Mutating a nanobody against a YgiT-type zinc finger protein

The target is a YgiT-type zinc finger protein from a Planctomycetota bacterium, and the sequence used here may be just one domain of it. The binding site is a cysteine-rich surface made mostly of loops, with a few helical residues.

Target sequence: MQNVAQGPTNHICPVCAGNVDEFVPPVIVVKQEETGDTILRVGTCCPRCASEVASKPMLYADAAEANRVAEGVTGF

Starting nanobody (VHH) sequence: QVQLQESGGGLVQAGGSLRLSCAASRSSISDYAMNWYRQPPGMQRELVATINDADYTYYADSVKGRFTISRDRARNTVYLQMNSLKPEDTGVYYCNARRFDYYSGELESYWGQGTQVTVSS

A model of the two together, with the target as the first chain:
């Protein structure tokens, strides 16, 4: 089995806007919604950005889902 | 350290087009994600478009199909082609360069001075 784990769904790091590194494990974020939970595999450019997402997952979840950098978070 | 200079703003009639340029100096932008933001009058600045260091793009829903971001690596310049302009597109447009600096562990973020775009009805 060549590809048993799914990679991240986004290409733009929600923390830094940089290219998502396939070798940095995605951060698993669960969005709780009225119709059920949505599971996101949030890709980042580096382990430091991954830690930032893990520390504030709801802050980055919508940006990652939209494949964009988050606004108003770090120095905006 | 990157220095950014926007140009190409101006007054245009609704339905018209403008092309904004963001010329970078002091460093190559090849390793940076490049963003366009805009600040409408009396409103918060908002992300309009991104082209990252691997050329993946993002567009805000309000501009999809009308705006195109592109990069000319040889000229160290990023463009925003704006077609079918609406009065709602009025604002100051800012170019932004972002990169995670592996050695410092900090997010680099550099801004241009902005260029005014005014779309009359």
């Amino acid at each position: 089995m060549q590809n048993v784990a799914q990679g991240p769904t986004n290409h733009i790091c929600p923390v830094c806007a940089g290219n998502v590194d396939e070798f940095v494990p995605p951060v698993i974020v669960v969005k709780q919604e009225e119709t059920g939970d949505t599971i996101l595999r949030v890709g980042t450019c580096c382990p430091r950005c991954a830690s930032e997402v893990a520390s504030k997952p709801m802050l980055y979840a919508d940006a990652a889902e939209a494949n964009r950098v988050a606004e108003g978070v770090t120095g905006f | 350290q990157v220095q950014l200079q926007e140009s190409g703003g101006g007054l245009v009639q609704a339905g018209g087009s403008l092309r904004l340029s963001c010329a970078a100096s002091r460093s190559s932008i090849s390793d940076y994600a490049m963003n366009w933001y805009r600040q409408p009058p009396g409103m918060q600045r908002e992300l309009v478009a991104t082209i990252n260091d691997a050329d993946y793009t993002y567009y805000a829903d309000s501009v999809k199909g009308r705006f195109t971001i592109s990069r000319d690596r040889a000229r160290n310049t990023v463009y925003l082609q704006m077609n079918s302009l609406k009065p709602e597109d009025t604002g100051v447009y800012y170019c932004n360069a972002r990169r995670f600096d592996y050695y410092s562990g900090e997010l680099e973020s550099y801004w241009g001075q902005g260029t005014q775009v005014t779309v009359s009805s």

Numbering runs sequentially along each chain and follows no antibody scheme. All structures here come from models, and their effects on binding are predicted, not measured. Each design is made from the working design, the best one so far, and is compared with it.

At the start, the nanobody's CDR2 lies against target H11, I12, G18, N19 and R68, while CDR3 meets target C16, C46 and R48. A33 in CDR1 touches target A17, and framework L47 touches target E71.

We begin with Y56R in CDR2, replacing a tyrosine that hydrogen-bonds to target H11 and rests against H11 and I12. The mutation is predicted to be harmful. The variant has no reliable pose, so its contacts are unknown, but a flexible, charged arginine probably covers the histidine and isoleucine less well than a flat ring does.

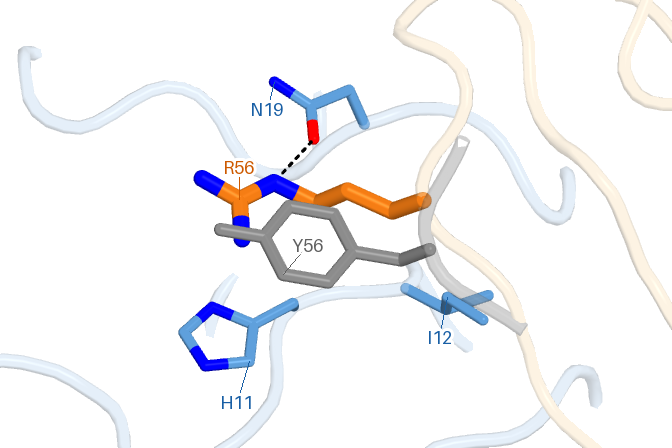
Y56R is shown with target H11, I12 and N19, with the old side chain in gray, the new one in orange and target residues in blue. Each close-up shows one of several predicted models, with close polar atoms joined by dashes; some don't hold up in repeat predictions, and the text doesn't count them.

The second design combines D53R and Y56F. Nanobody D53 lies against target N19 and hydrogen-bonds to its backbone, while Y56 contacts target H11 and I12. Together the mutations are predicted to be very harmful, and the model cannot place the nanobody with confidence. Arginine reverses the charge at 53 and phenylalanine removes the hydroxyl at 56; either could be responsible.

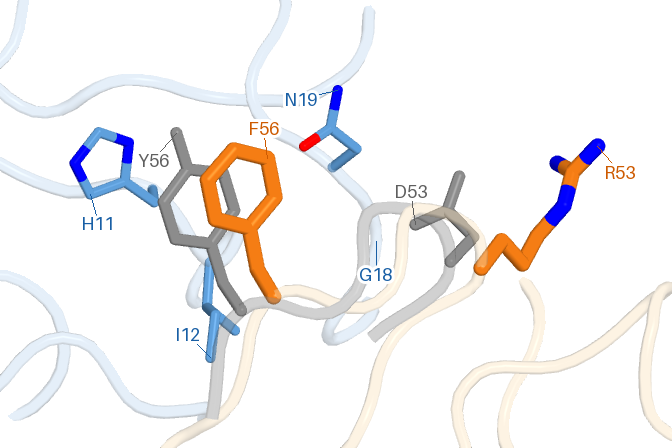
D53R and Y56F are shown with target H11, I12, G18 and N19.

In CDR3, R98I is paired with L107G. R98 only grazes target V15, C16, V69 and T74, and L107 sits against target C16. This pair is also predicted to be very harmful, with no dependable pose. Glycine removes a hydrophobic side chain and may loosen the loop, while isoleucine trades a long, charged side chain for a short, branched one. Their effects cannot be separated.

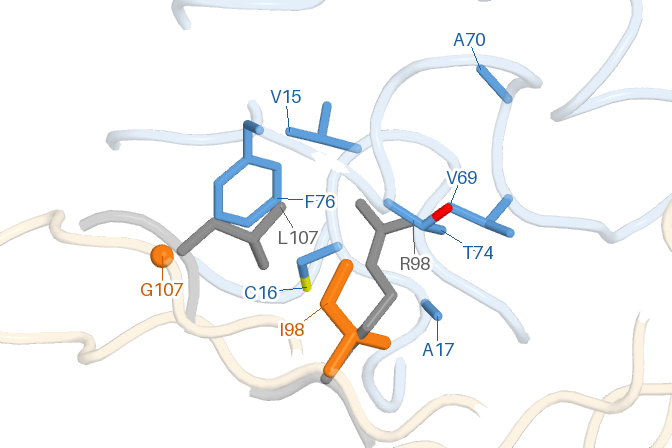
R98I and L107G are shown with target V15, C16, V69, T74 and nearby residues.

Y56D puts aspartate in place of the nanobody ring that covers target H11 and I12. The prediction is that this is severely harmful, and no convincing pose emerges. Aspartate is short and charged, so it likely offers little surface to the greasy side chain of I12.

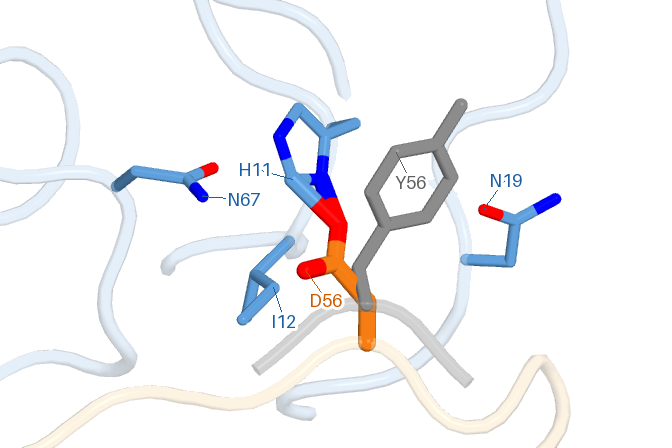
Y56D is shown with target H11, I12, N19 and N67.

Next come Y58R in CDR2 and L107V in CDR3. The tyrosine leans on target R68 and the leucine on target C16. The combination is predicted to be very harmful, and its binding position is uncertain. It brings a positive charge toward R68 and shortens the side chain facing C16, though this design alone cannot tell which matters.

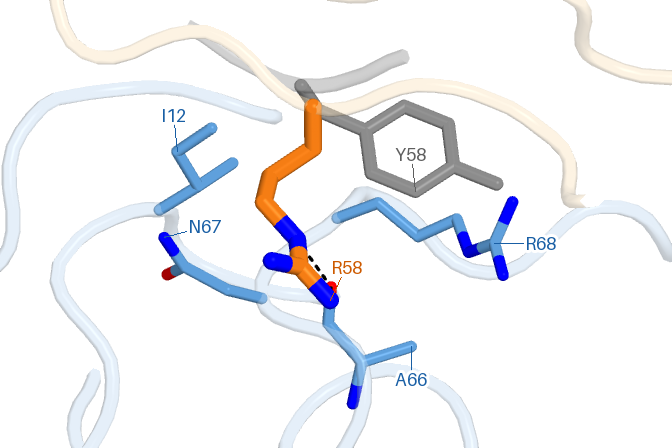
Y58R is shown with target I12, A66, N67 and R68.

N52R changes a CDR2 asparagine that hydrogen-bonds to the backbone of target H11 and fits against G18. It is predicted to be strongly harmful, leaving no trustworthy pose. Because glycine has no side chain, the nanobody can approach the target backbone closely here, and there may be no room for arginine.

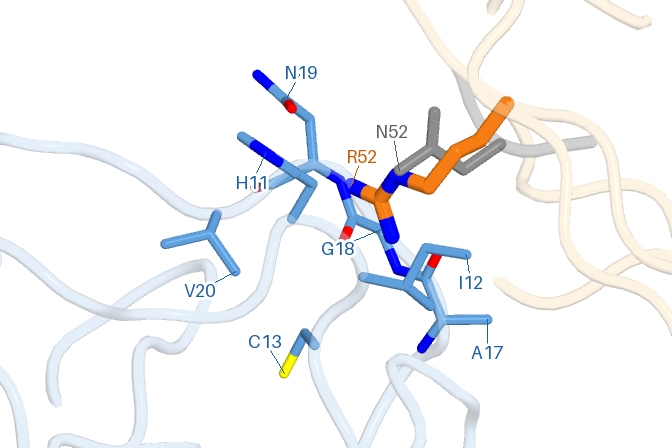
N52R, laid onto the earlier design's pose, is shown with target H11, G18, N19 and their neighbors.

Y58R is now made alone, removing the nanobody ring that lies against target R68. Even by itself it is predicted to be very harmful, and the pose is again unresolved. An aromatic ring is a good partner for arginine, whereas a second positive charge may be repelled. This mutation could account for the earlier result with L107V, so that result says little about valine.

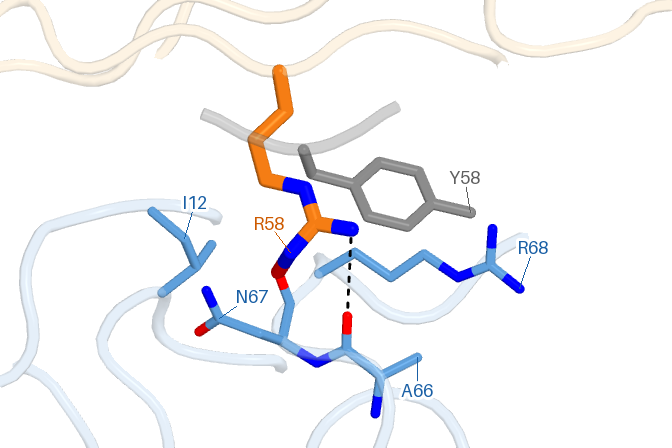
Y58R is shown with target I12, A66, N67 and R68.

N52Y tries a ring in place of the nanobody asparagine beside target G18 and the H11 backbone. This too is predicted to be highly harmful, with no credible placement. Tyrosine and arginine differ in chemistry but are both much larger than asparagine, which suggests that space is tight and a small polar group suits it.

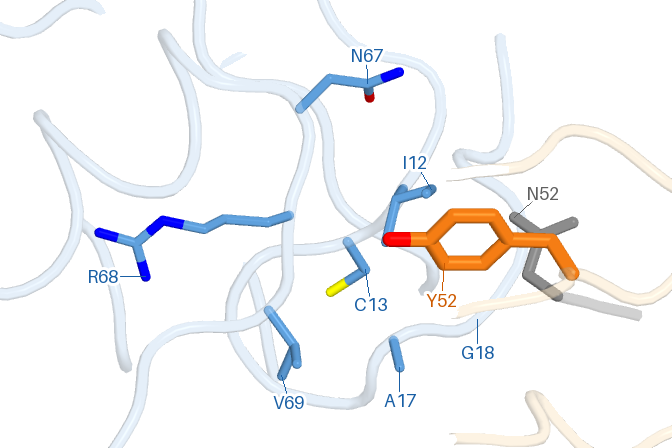
N52Y, laid onto the earlier design's pose, is shown with target I12, A17, G18, R68 and their neighbors.

The following design makes R98K and S109N in CDR3. R98 brushes target V15, C16, V69 and T74, while S109 has no lasting contact with the target. The pair is predicted to be helpful and gives a new working design. K98 settles against target C16, V69 and F76, and N109 also reaches F76. Lysine keeps the positive charge with a slimmer tip, which may let its carbon chain fit this nonpolar patch better. Neither mutation is tested alone, so the credit goes to the pair.

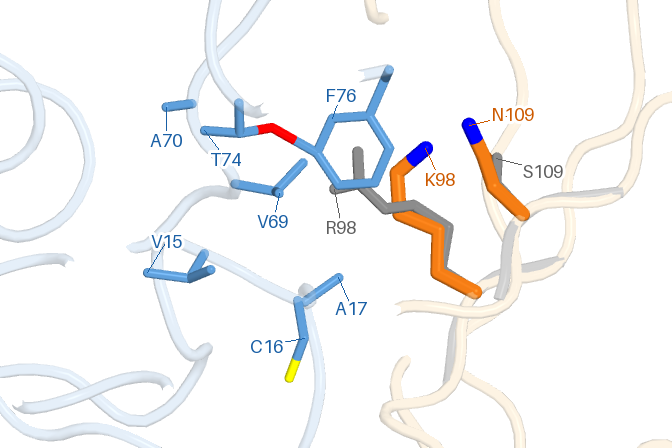
R98K and S109N are shown with target C16, V69, F76 and nearby residues.

N35D alters a CDR1 asparagine that makes only glancing contact with target A17. The mutation is predicted to be very harmful, and no reliable pose is found. So light a contact does not explain the result. One possibility is that a negative charge is costly in a sheltered spot next to alanine.

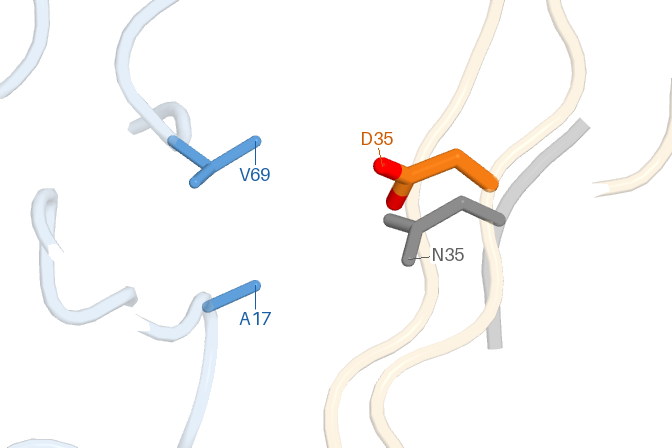
N35D is shown with target A17 and V69.

With A54I, the small CDR2 residue touching target N19 becomes a bulky, branched one. The predicted effect is very harmful, and the nanobody has no well-defined placement. Isoleucine may crowd the polar N19 or strain the CDR2 turn.

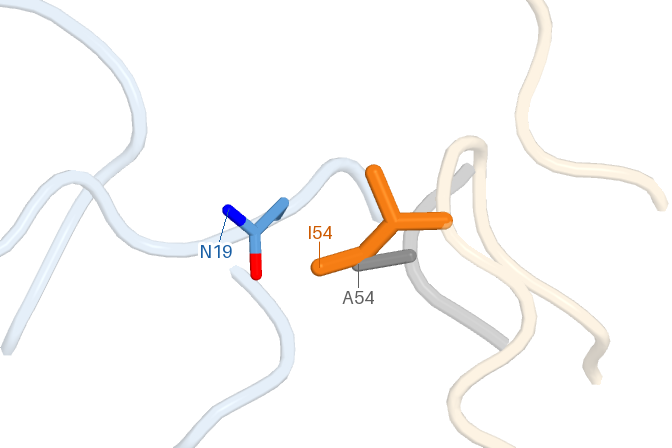
A54I is shown with target N19.

Y56D and L107V are then made together. In the working design, Y56 hydrogen-bonds to target H11 and covers H11 and I12, while L107 touches target C16 and F76. The design is predicted to be strongly harmful. D56 keeps I12 but loses H11, and V107 keeps C16 but loses F76, although nanobody R45 now touches F76. Both shorter side chains seem to give up useful surface. Since Y56D was already very harmful in an earlier prediction, the cost of valine remains unclear.

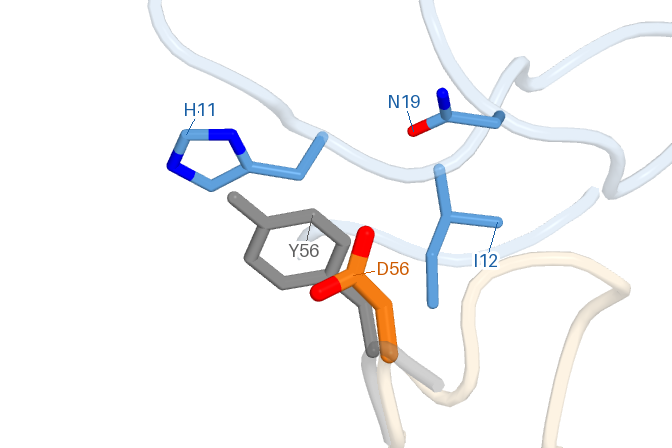
Y56D is shown with target H11, I12 and N19.

Y56W places tryptophan where the nanobody tyrosine lies on target H11 and I12 and hydrogen-bonds to H11. It is predicted to be helpful, and joins R98K and S109N in the working design. W56 still covers both residues, and its hydrogen bond goes to target N19 instead of H11. Elsewhere, nanobody F100 gains contact with target C49. Set beside the arginine and aspartate results, this suggests that position 56 benefits from a broad aromatic face, and that the hydrogen bond to H11 is dispensable.

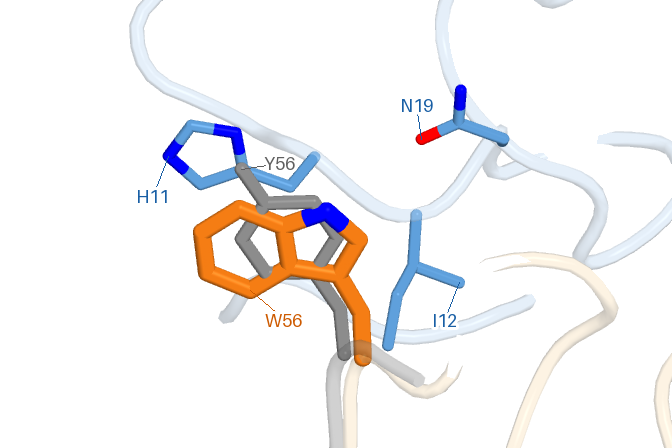
Y56W is shown with target H11, I12 and N19.

Y102N changes a CDR3 tyrosine that has no consistent contact with the target. The mutation is predicted to be harmless but brings no gain, so the working design keeps tyrosine. Asparagine makes no stable contact either, which probably explains why the swap matters so little.

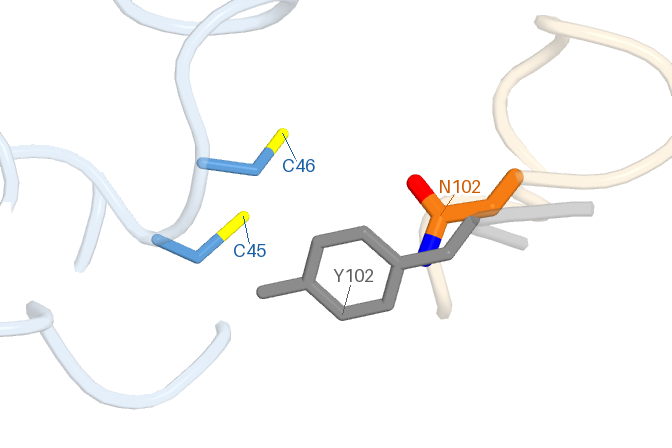
Y102N is shown with target C45 and C46.

F100L replaces a CDR3 ring that by now contacts target C16, C46, R48, C49 and F76. The change is predicted to be helpful and is carried forward. L100 keeps C16, C46, R48 and C49, gives up F76 and picks up C45. Leucine is still hydrophobic but is smaller and more flexible, so it may nestle among the cysteines better than a rigid ring.

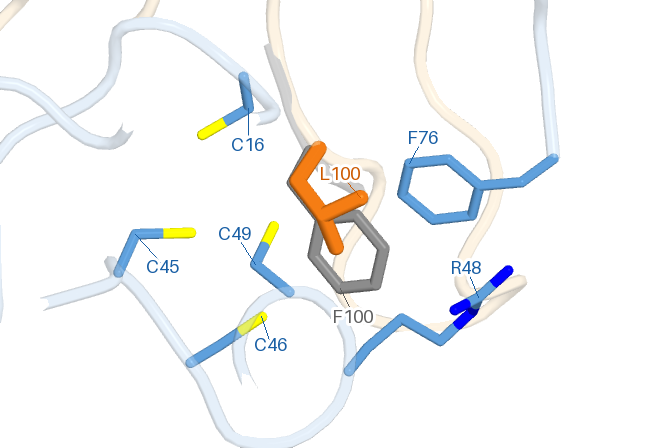
F100L is shown with target C16, C45, C46, R48, C49 and F76.

E106R reverses the charge of a CDR3 glutamate that does not regularly touch the target. It is predicted to be harmless, with no real advantage, and is not kept. R106 reaches target F76, and nanobody L107 gains contact with target G75. These contacts involve the end of the target chain, which may be too mobile for every added touch to count.

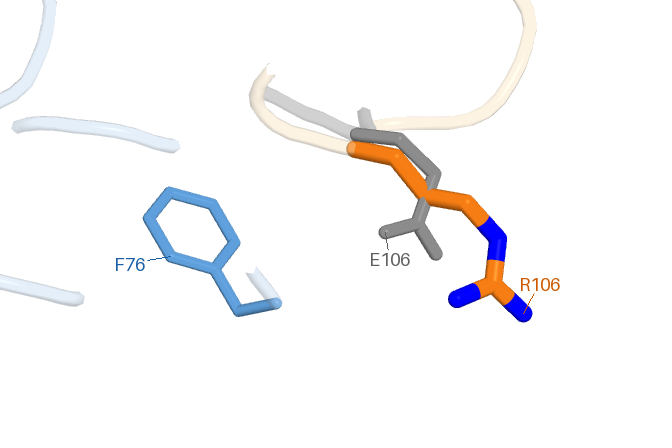
E106R is shown with target F76.

The best design overall carries Y56W, R98K, F100L and S109N. It is predicted to be far better than the starting nanobody, although its modelled interface is only moderately confident.

Final sequence: QVQLQESGGGLVQAGGSLRLSCAASRSSISDYAMNWYRQPPGMQRELVATINDADWTYYADSVKGRFTISRDRARNTVYLQMNSLKPEDTGVYYCNAKRLDYYSGELENYWGQGTQVTVSS

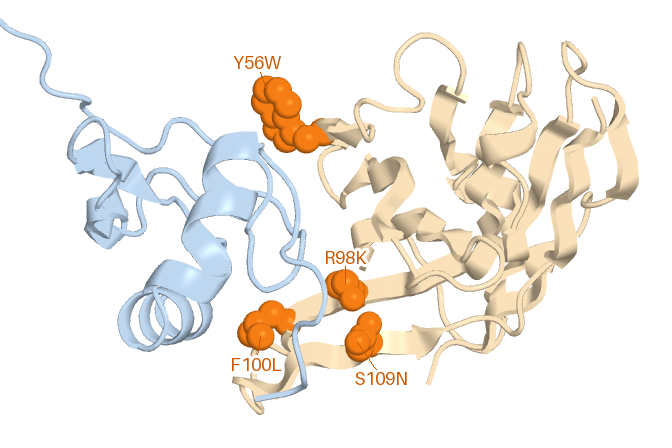
The whole final complex is shown with the target in pale blue, the nanobody in pale orange and the side chains that differ from the start as orange spheres.

Some contacts shift between models. In the final one, the hydrogen bond from nanobody W56 to target N19 and the contact of nanobody N109 with target F76 no longer appear, so neither should be relied on. Nanobody N52 now hydrogen-bonds to the backbone of target A17 and G18.

For this target, the predictions favor a CDR2 with aromatic residues at 56 and 58: tryptophan over target H11 and I12, and tyrosine against target R68. Along the target loop from A17 to N19, they favor keeping small side chains, with asparagine at 52 and aspartate at 53 bonding to the backbone and alanine at 54. In CDR3, they favor leucine at 100 among the target cysteines, and lysine at 98 against target C16 and V69, tested only alongside asparagine at 109. Nanobody L107 also covers target C16 and F76, though its contribution is never isolated. The backbone hydrogen bonds from nanobody G105 to target R48 and from L47 to target E71 are part of the final interface but are untested.

The predictions argue against bulk at nanobody positions 52 and 54, arginine or aspartate at 56, arginine at 58 and aspartate at 35. Positions 102 and 106 tolerate the mutations tried, with no predicted gain.